# Side-chain replacements in an antibody Fv against a bacterial STAS/SEC14 domain-containing protein

Target, a bacterial STAS/SEC14 domain-containing protein (residues unprefixed): MPITYRVDAGEALILTTATGTLSDDDILAHKRALLDDPSVVPGMAELSDVRGVTELAVTTDGIRMFTSFDRTNARPDGRLAIVASEDFTFGTARMYQMGGAEDNVGVFRTVEEARDWLGLPTTE

Starting Fv (heavy chain H: and light chain L:, each numbered sequentially): VH: QVQLVQSGAEVKKPGSSVKVSCKASGGNFDRYAIIWVRQAPGQGLEWMGRILPASGITNYAQKFQGRVTITADKSTTTAYMELSSLRSEDTAVYYCARSDIESHDWGLDDWGQGTLVTVSS VL: DIQMTQSPSTLSASVGDRVTITCRASQSISSWLAWYQQKPGKAPKLLIYKASSLQSGVPSRFSGSGSGTEFTLTISSLQPDDFATYYCQQDLFIPETFGQGTKLEIK

Backbone model:
Amino acid sequence: MPITYRVDAGEALILTTATGTLSDDDILAHKRALLDDPSVVPGMAELSDVRGVTELAVTTDGIRMFTSFDRTNARPDGRLAIVASEDFTFGTARMYQMGGAEDNVGVFRTVEEARDWLGLPTTE
Amino acid sequence: QVQLVQSGAEVKKPGSSVKVSCKASGGNFDRYAIIWVRQAPGQGLEWMGRILPASGITNYAQKFQGRVTITADKSTTTAYMELSSLRSEDTAVYYCARSDIESHDWGLDDWGQGTLVTVSS
Amino acid sequence: DIQMTQSPSTLSASVGDRVTITCRASQSISSWLAWYQQKPGKAPKLLIYKASSLQSGVPSRFSGSGSGTEFTLTISSLQPDDFATYYCQQDLFIPETFGQGTKLEIK
């Protein structure tokens, strides 16, 4: 499974990790699964660590679908912080952010920056 | 396997409300999404809304927003759909259906038998 | 909301025929499409999920294909039990909209 996640109830946070080859369908399936997870509540933030991704099979059409999904199905108050240390993943995440999600999607190179943006403690 | 049994047919006057029950047996109710779908006579299927019984999270189609309330009681493994301000065009068979959220299939693989609601003067 | 359009609205066929029903989405839904069979007075029954996966207990003469915006349900050799109405449904976006249905009748 190229995407895995857990819910940290203590921080009200979804912690997502992506590794290996990441495709449009992997991301859509993840997003859809979050809608059905009873431990994921409205307004819950997500921190998505994509530093382990070695290959992107994400397309321009896929990014359009992610944006459409977010507008249609998204948790209205939840924020998504994406941590991407490599340029190819960082650049792709920025395309997604700029596709109409600037207020609710943040793109960072470190976990510490992402946590700060989400309003979470960074000293741990 | 999973069985969904719905409450019986109802005849209602315009302006009133109806509450249809959907009792699930078999499987794990906390792992379901319960979806409500209606079908007017001679017409197709219309998605109304859904609930995740484990959390109580609901989603409603915009057409029904403000008139529909979907709830679940985990202790009796029963979901409910209440539709208010009934009109004649609300005459339909109302179905509950379930999706197994653990399997990531999202298809509606079990359906209740349907509940006919007739709205007439 | 995503509109799902089926064609044809009505199809007449004989036992043994190969039939194909199509479903078109108003925007891409990738592979998140299900097919249902409904007989008069009965609840719908899931046939196909995720565009091409056969539900347990469904005969292998049923198959699904497609991705993006165009999808097909095929019955390879029509049986008497297959005369029914068929619906597609997208299940990626909420509301999870249905097509208007295709009625399959005896010729």

All structures and changes in binding are computed predictions, not measurements.

## Mutant 1

The modeled complex suggests that H:A54W + L:F93W + L:I94V greatly loosens binding versus the reference, the best design so far. In the starting design, H:A54 of CDR-H2 rests against P38. In CDR-L3, L:F93 lies across helical S68, F69 and T72, while L:I94 contacts L35 and hydrogen-bonds to N73 through its backbone. The mutant cannot be placed reliably, so crowding by either tryptophan is only a conjecture.

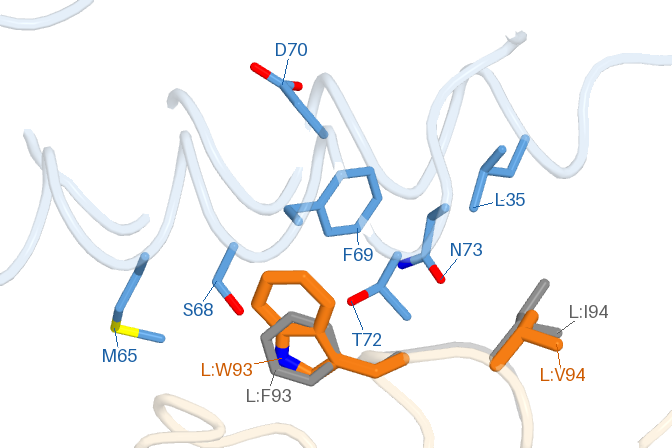
L:F93W and L:I94V overlaid on the reference pose near L35, F69 and N73, with old side chains gray, new ones orange and target residues blue. Throughout, dashed lines are the polar contacts of just the one model drawn; the text goes by what most predictions agree on, which may be fewer bonds.

## Mutant 2

In the predictions, H:R31N + H:I101K + H:H104Q appears to boost binding, and the mutant becomes the reference. In CDR-H3, H:K101 keeps the isoleucine's contact with D36 but not P38, and H:Q104 loses a marginal contact with A33. H:31 of CDR-H1 has no stable contact in either form, while L:S30 gains one with M65. A positive charge near acidic D36 and D37 may help, although no new salt bridge appears.

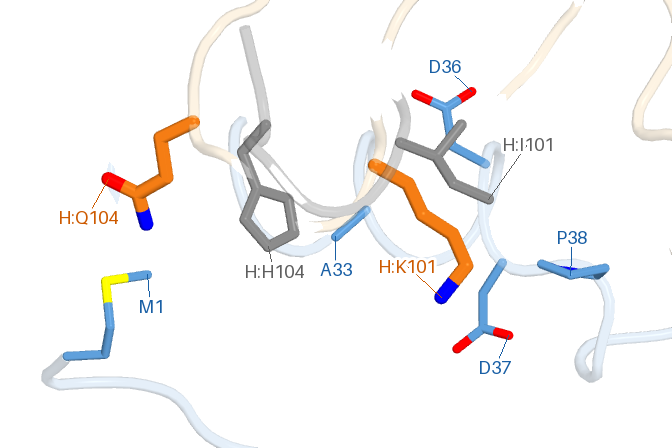
H:I101K and H:H104Q beside A33, D36, D37 and P38.

## Mutant 3

L:K50N + L:F93R likely makes the Fv a much looser binder than the reference in the model. Asparagine cannot reproduce the salt bridge from L:K50 of CDR-L2 to D25, and arginine puts a charge where phenylalanine meets the uncharged S68, F69 and T72. Either could matter, but no trustworthy pose is available to separate them.

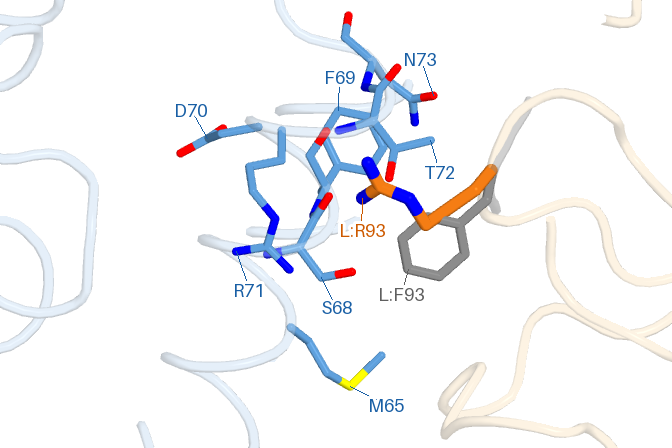
L:F93R overlaid on the reference pose near S68, F69 and T72.

## Mutant 4

Modeling suggests that H:L52K + L:I29F + L:F93I weakens binding sharply. In the reference, H:L52 sits against D36 and P38, L:I29 of CDR-L1 grazes M65, and L:F93 covers F69 and its neighbors. The replacements add charge, add bulk and remove a ring, respectively. The mutant's placement is too uncertain to show which is responsible.

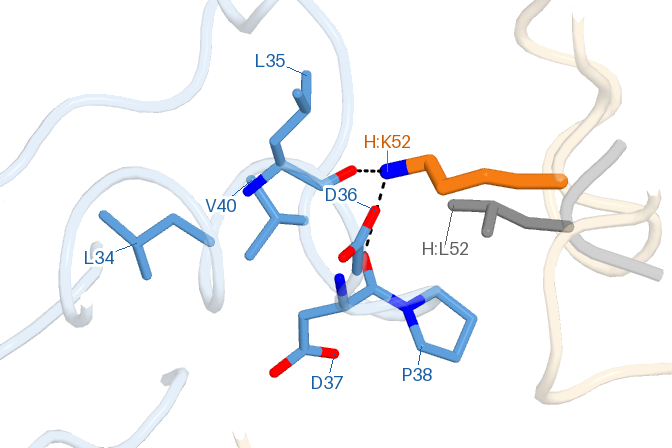
H:L52K near L35, D36, D37 and P38.

## Mutant 5

H:Q104M + L:W32Y + L:D91T appears to improve predicted binding, and all three are carried forward. L:W32 of CDR-L1 hydrogen-bonds to D25 and contacts A29 and R32, whereas the smaller tyrosine hydrogen-bonds to the backbone of A29. H:M104 just reaches A33. L:T91 preserves the aspartate's backbone hydrogen bond to R32, an interaction that needs no acidic side chain. The individual contributions are unresolved.

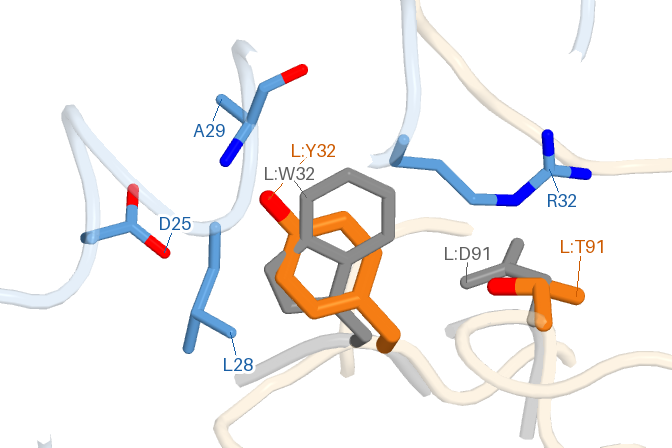
L:W32Y and L:D91T facing D25, L28, A29 and R32.

## Mutant 6

H:L52V + L:S30G + L:Y32I likely gives a far looser binder, according to the computation. All three side chains shrink. Valine has less reach toward D36 and P38, glycine removes a serine that skims D25, L28 and M65, and isoleucine lacks the hydroxyl available for bonding to A29. Lost surface fit is plausible, but no dependable pose confirms it.

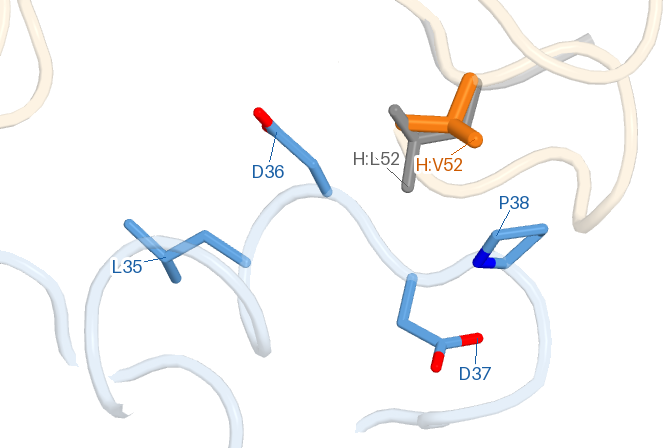
H:L52V overlaid on the reference pose near D36 and P38.

## Mutant 7

The modeled complex suggests that L:Y32W + L:E96G loosens binding, so the reference stands. Tryptophan regains its hydrogen bond to D25 and contacts L28, A29 and R32, but glycine eliminates the salt bridge from L:E96 of CDR-L3 to R32. H:M104 gains contact with A29, while the H:R50–L35 and L:L92–N73 hydrogen bonds and the H:I57–P42 contact disappear. The tryptophan's contacts apparently do not offset these losses.

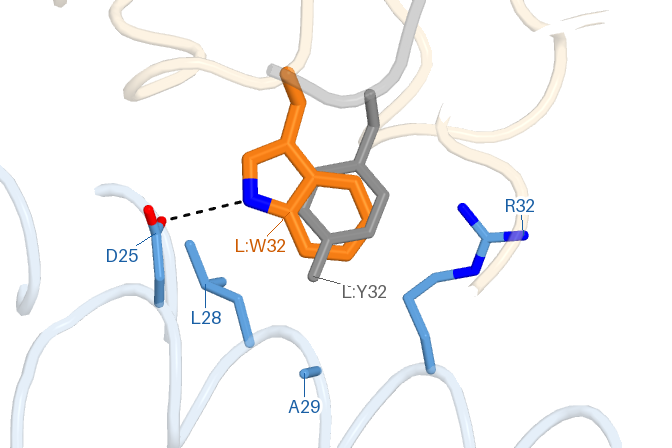
L:Y32W against D25, L28, A29 and R32.

## Mutant 8

In the predictions, H:I57Y + L:E96T appears to compromise binding. Tyrosine at H:57 of CDR-H2 keeps the contact with loop residue P42 but not V41, and neutral threonine leaves R32 without its salt bridge. CDR-H3 gains contacts with R32, A33 and L35, yet L:Y32 loses its bond to A29 and L:F93 leaves T72. The missing glutamate, shared with mutant 7, is a likely contributor.

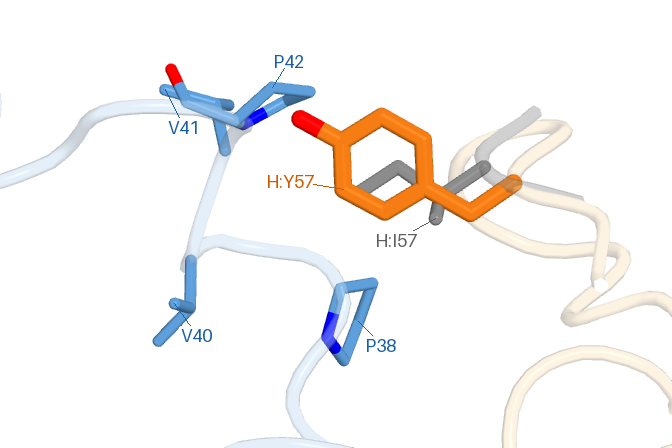
H:I57Y beside P38, V40, V41 and P42.

## Mutant 9

H:K101R + L:K50R likely makes the Fv a tighter binder in the model, and this mutant is the new reference. Where lysine contacts only D36, H:R101 extends along D36, D37 and P38 and forms a salt bridge with D37. H:M104 also settles against A33. L:R50 loses the lysine's salt bridge to D25 and has no stable contact. The longer reach and broad guanidinium group of H:R101 are thus the more plausible source of the gain, though the replacement is not tested alone.

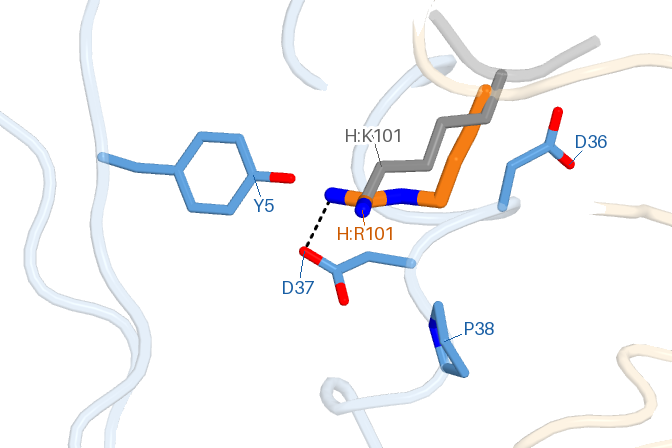
H:K101R beside Y5, D36, D37 and P38.

## Mutant 10

Modeling suggests that H:R101K + H:M104Q + L:E96G weakens binding relative to the new reference. H:K101 still contacts D36 and P38 but no longer pairs with D37, H:Q104 only brushes A33, and L:G96 cannot pair with R32. A new backbone hydrogen bond from L:L92 to R32 seems insufficient to compensate for the lost charge pairing.

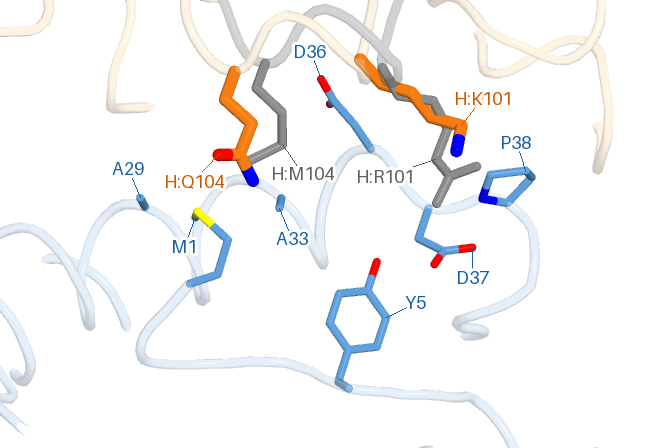
H:R101K and H:M104Q near A33, D36, D37 and P38.

## Mutant 11

L:S28G + L:I94F appears to be neutral for predicted binding, and the reference is kept. Glycine at L:28 of CDR-L1 reduces the contact with M65 to a marginal one. L:F94 retains both the L35 contact and the backbone hydrogen bond to N73. The position therefore seems to accept a larger hydrophobic side chain, although small opposing effects could cancel.

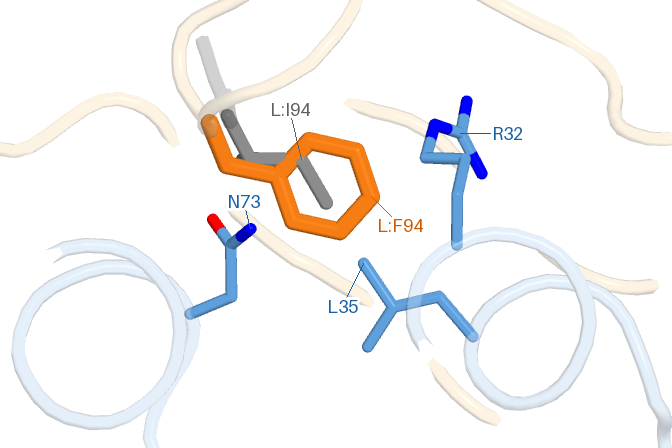
L:I94F beside R32, L35 and N73.

## Mutant 12

H:R101K + L:Y32W + L:E96G likely yields a much looser binder in the prediction. The salt bridges to D37 and R32 both vanish, though H:K101 hydrogen-bonds to the backbone of D36. L:W32 contacts A29 and R32 but lacks the tyrosine's hydrogen bond and its contact with L28. H:R50 also loses its bond to L35. New contacts from H:W106, L:L92 and L:I94 apparently cannot replace these polar interactions.

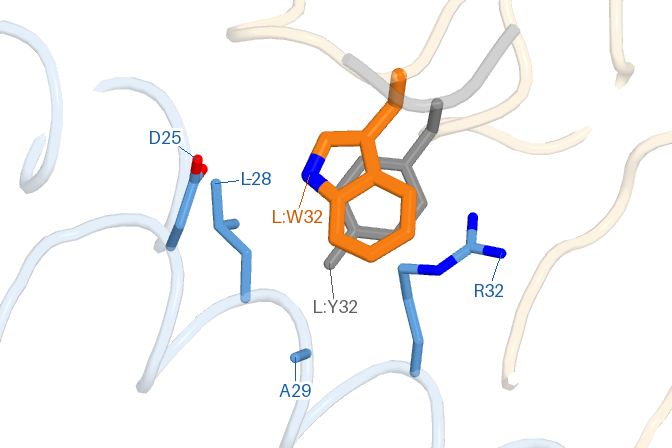
L:Y32W near D25, L28, A29 and R32.

## Mutant 13

The modeled complex suggests that H:M104V + L:F93I + L:E96W greatly loosens binding. H:V104 does not reach A33, and L:W96 makes no stable contact. H:D105 takes over the salt bridge to R32, but H:R101 loses its pairing with D37, so this rearrangement seems a poor substitute. L:I93 keeps the contacts with S68, F69 and T72, showing that a ring is not required simply to reach that patch.

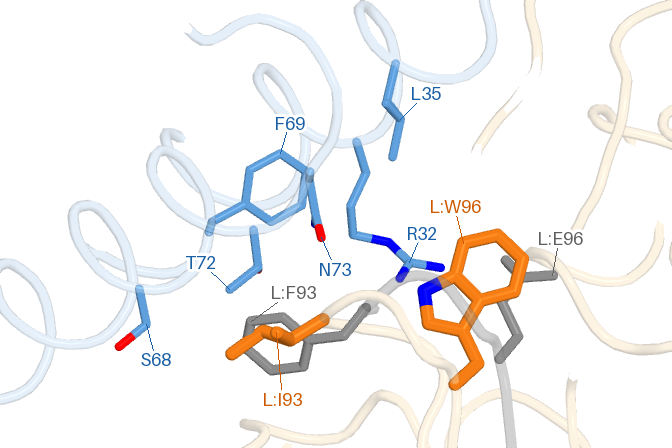
L:F93I and L:E96W near R32, S68, F69 and T72.

## Mutant 14

In the predictions, H:R101L + L:Y32W + L:E96S appears to compromise binding severely. Uncharged H:L101 contacts only D36, and L:S96 scarcely reaches R32, so both salt bridges are again absent. L:W32 lies against D25 and A29 without a hydrogen bond. L:L92 gains a backbone bond to R32, but the H:I57–P42 and L:F93–S68 contacts are lost. As in mutant 12, the missing charge pairs are a plausible cause.

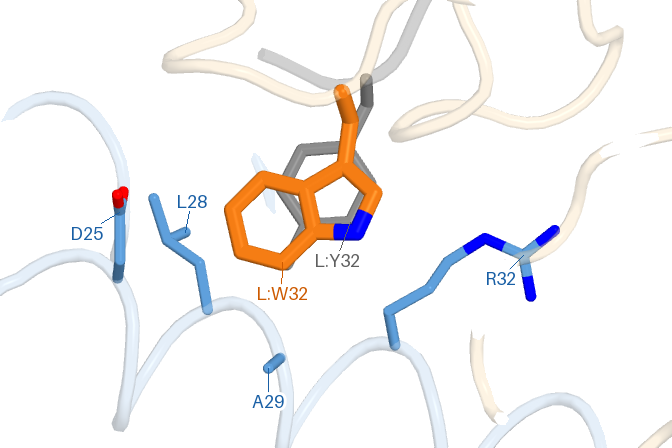
L:Y32W alongside D25, L28, A29 and R32.

## Final design and target preferences

Mutant 9 is the best design overall, with a confidently modeled interface and predicted binding far stronger than at the start. It carries H:R31N + H:I101R + H:H104M + L:W32Y + L:K50R + L:D91T.

Final sequence: VH: QVQLVQSGAEVKKPGSSVKVSCKASGGNFDNYAIIWVRQAPGQGLEWMGRILPASGITNYAQKFQGRVTITADKSTTTAYMELSSLRSEDTAVYYCARSDRESMDWGLDDWGQGTLVTVSS VL: DIQMTQSPSTLSASVGDRVTITCRASQSISSYLAWYQQKPGKAPKLLIYRASSLQSGVPSRFSGSGSGTEFTLTISSLQPDDFATYYCQQTLFIPETFGQGTKLEIK

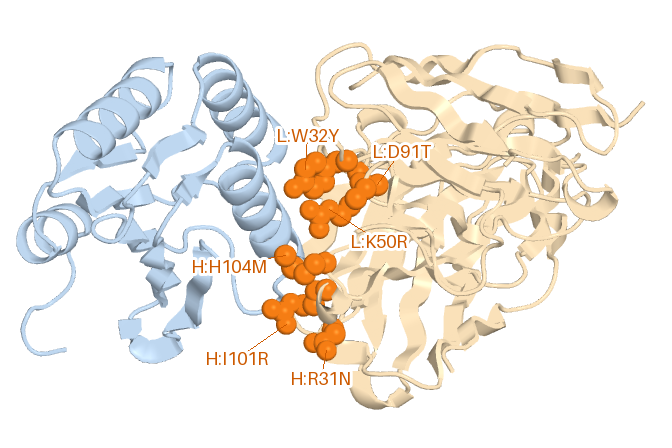
The final complex, with the target pale blue, the binder pale orange and side chains that differ from the start as orange spheres.

The predictions favor charge pairing along the target's R32–D36 helical stretch and the loop that follows: glutamate at L:96 for R32 and arginine at H:101 for D37. D36 is held by a salt bridge from H:R50 and a hydrogen bond from H:W106, neither residue having been varied. Along the same helix, the favored design places methionine at H:104 against A33 and tyrosine at L:32, bonded to the A29 backbone.

Uncharged side chains cover the adjoining surfaces: H:L52, H:A54 and H:S55 around D36 and P38, H:I57 at P42, and L:L92 and L:F93 at F69. L:94 accepts isoleucine or phenylalanine against L35. The CDR-L3 backbone bonds to R32 and N73, whereas a salt bridge from L:50 to D25 seems dispensable.

The predictions argue most consistently against removing L:E96, especially together with H:R101. Every mutant altering L:F93 or H:L52 is also predicted to bind far more weakly. Because all replacements are made in combination, these preferences remain inferences about individual positions.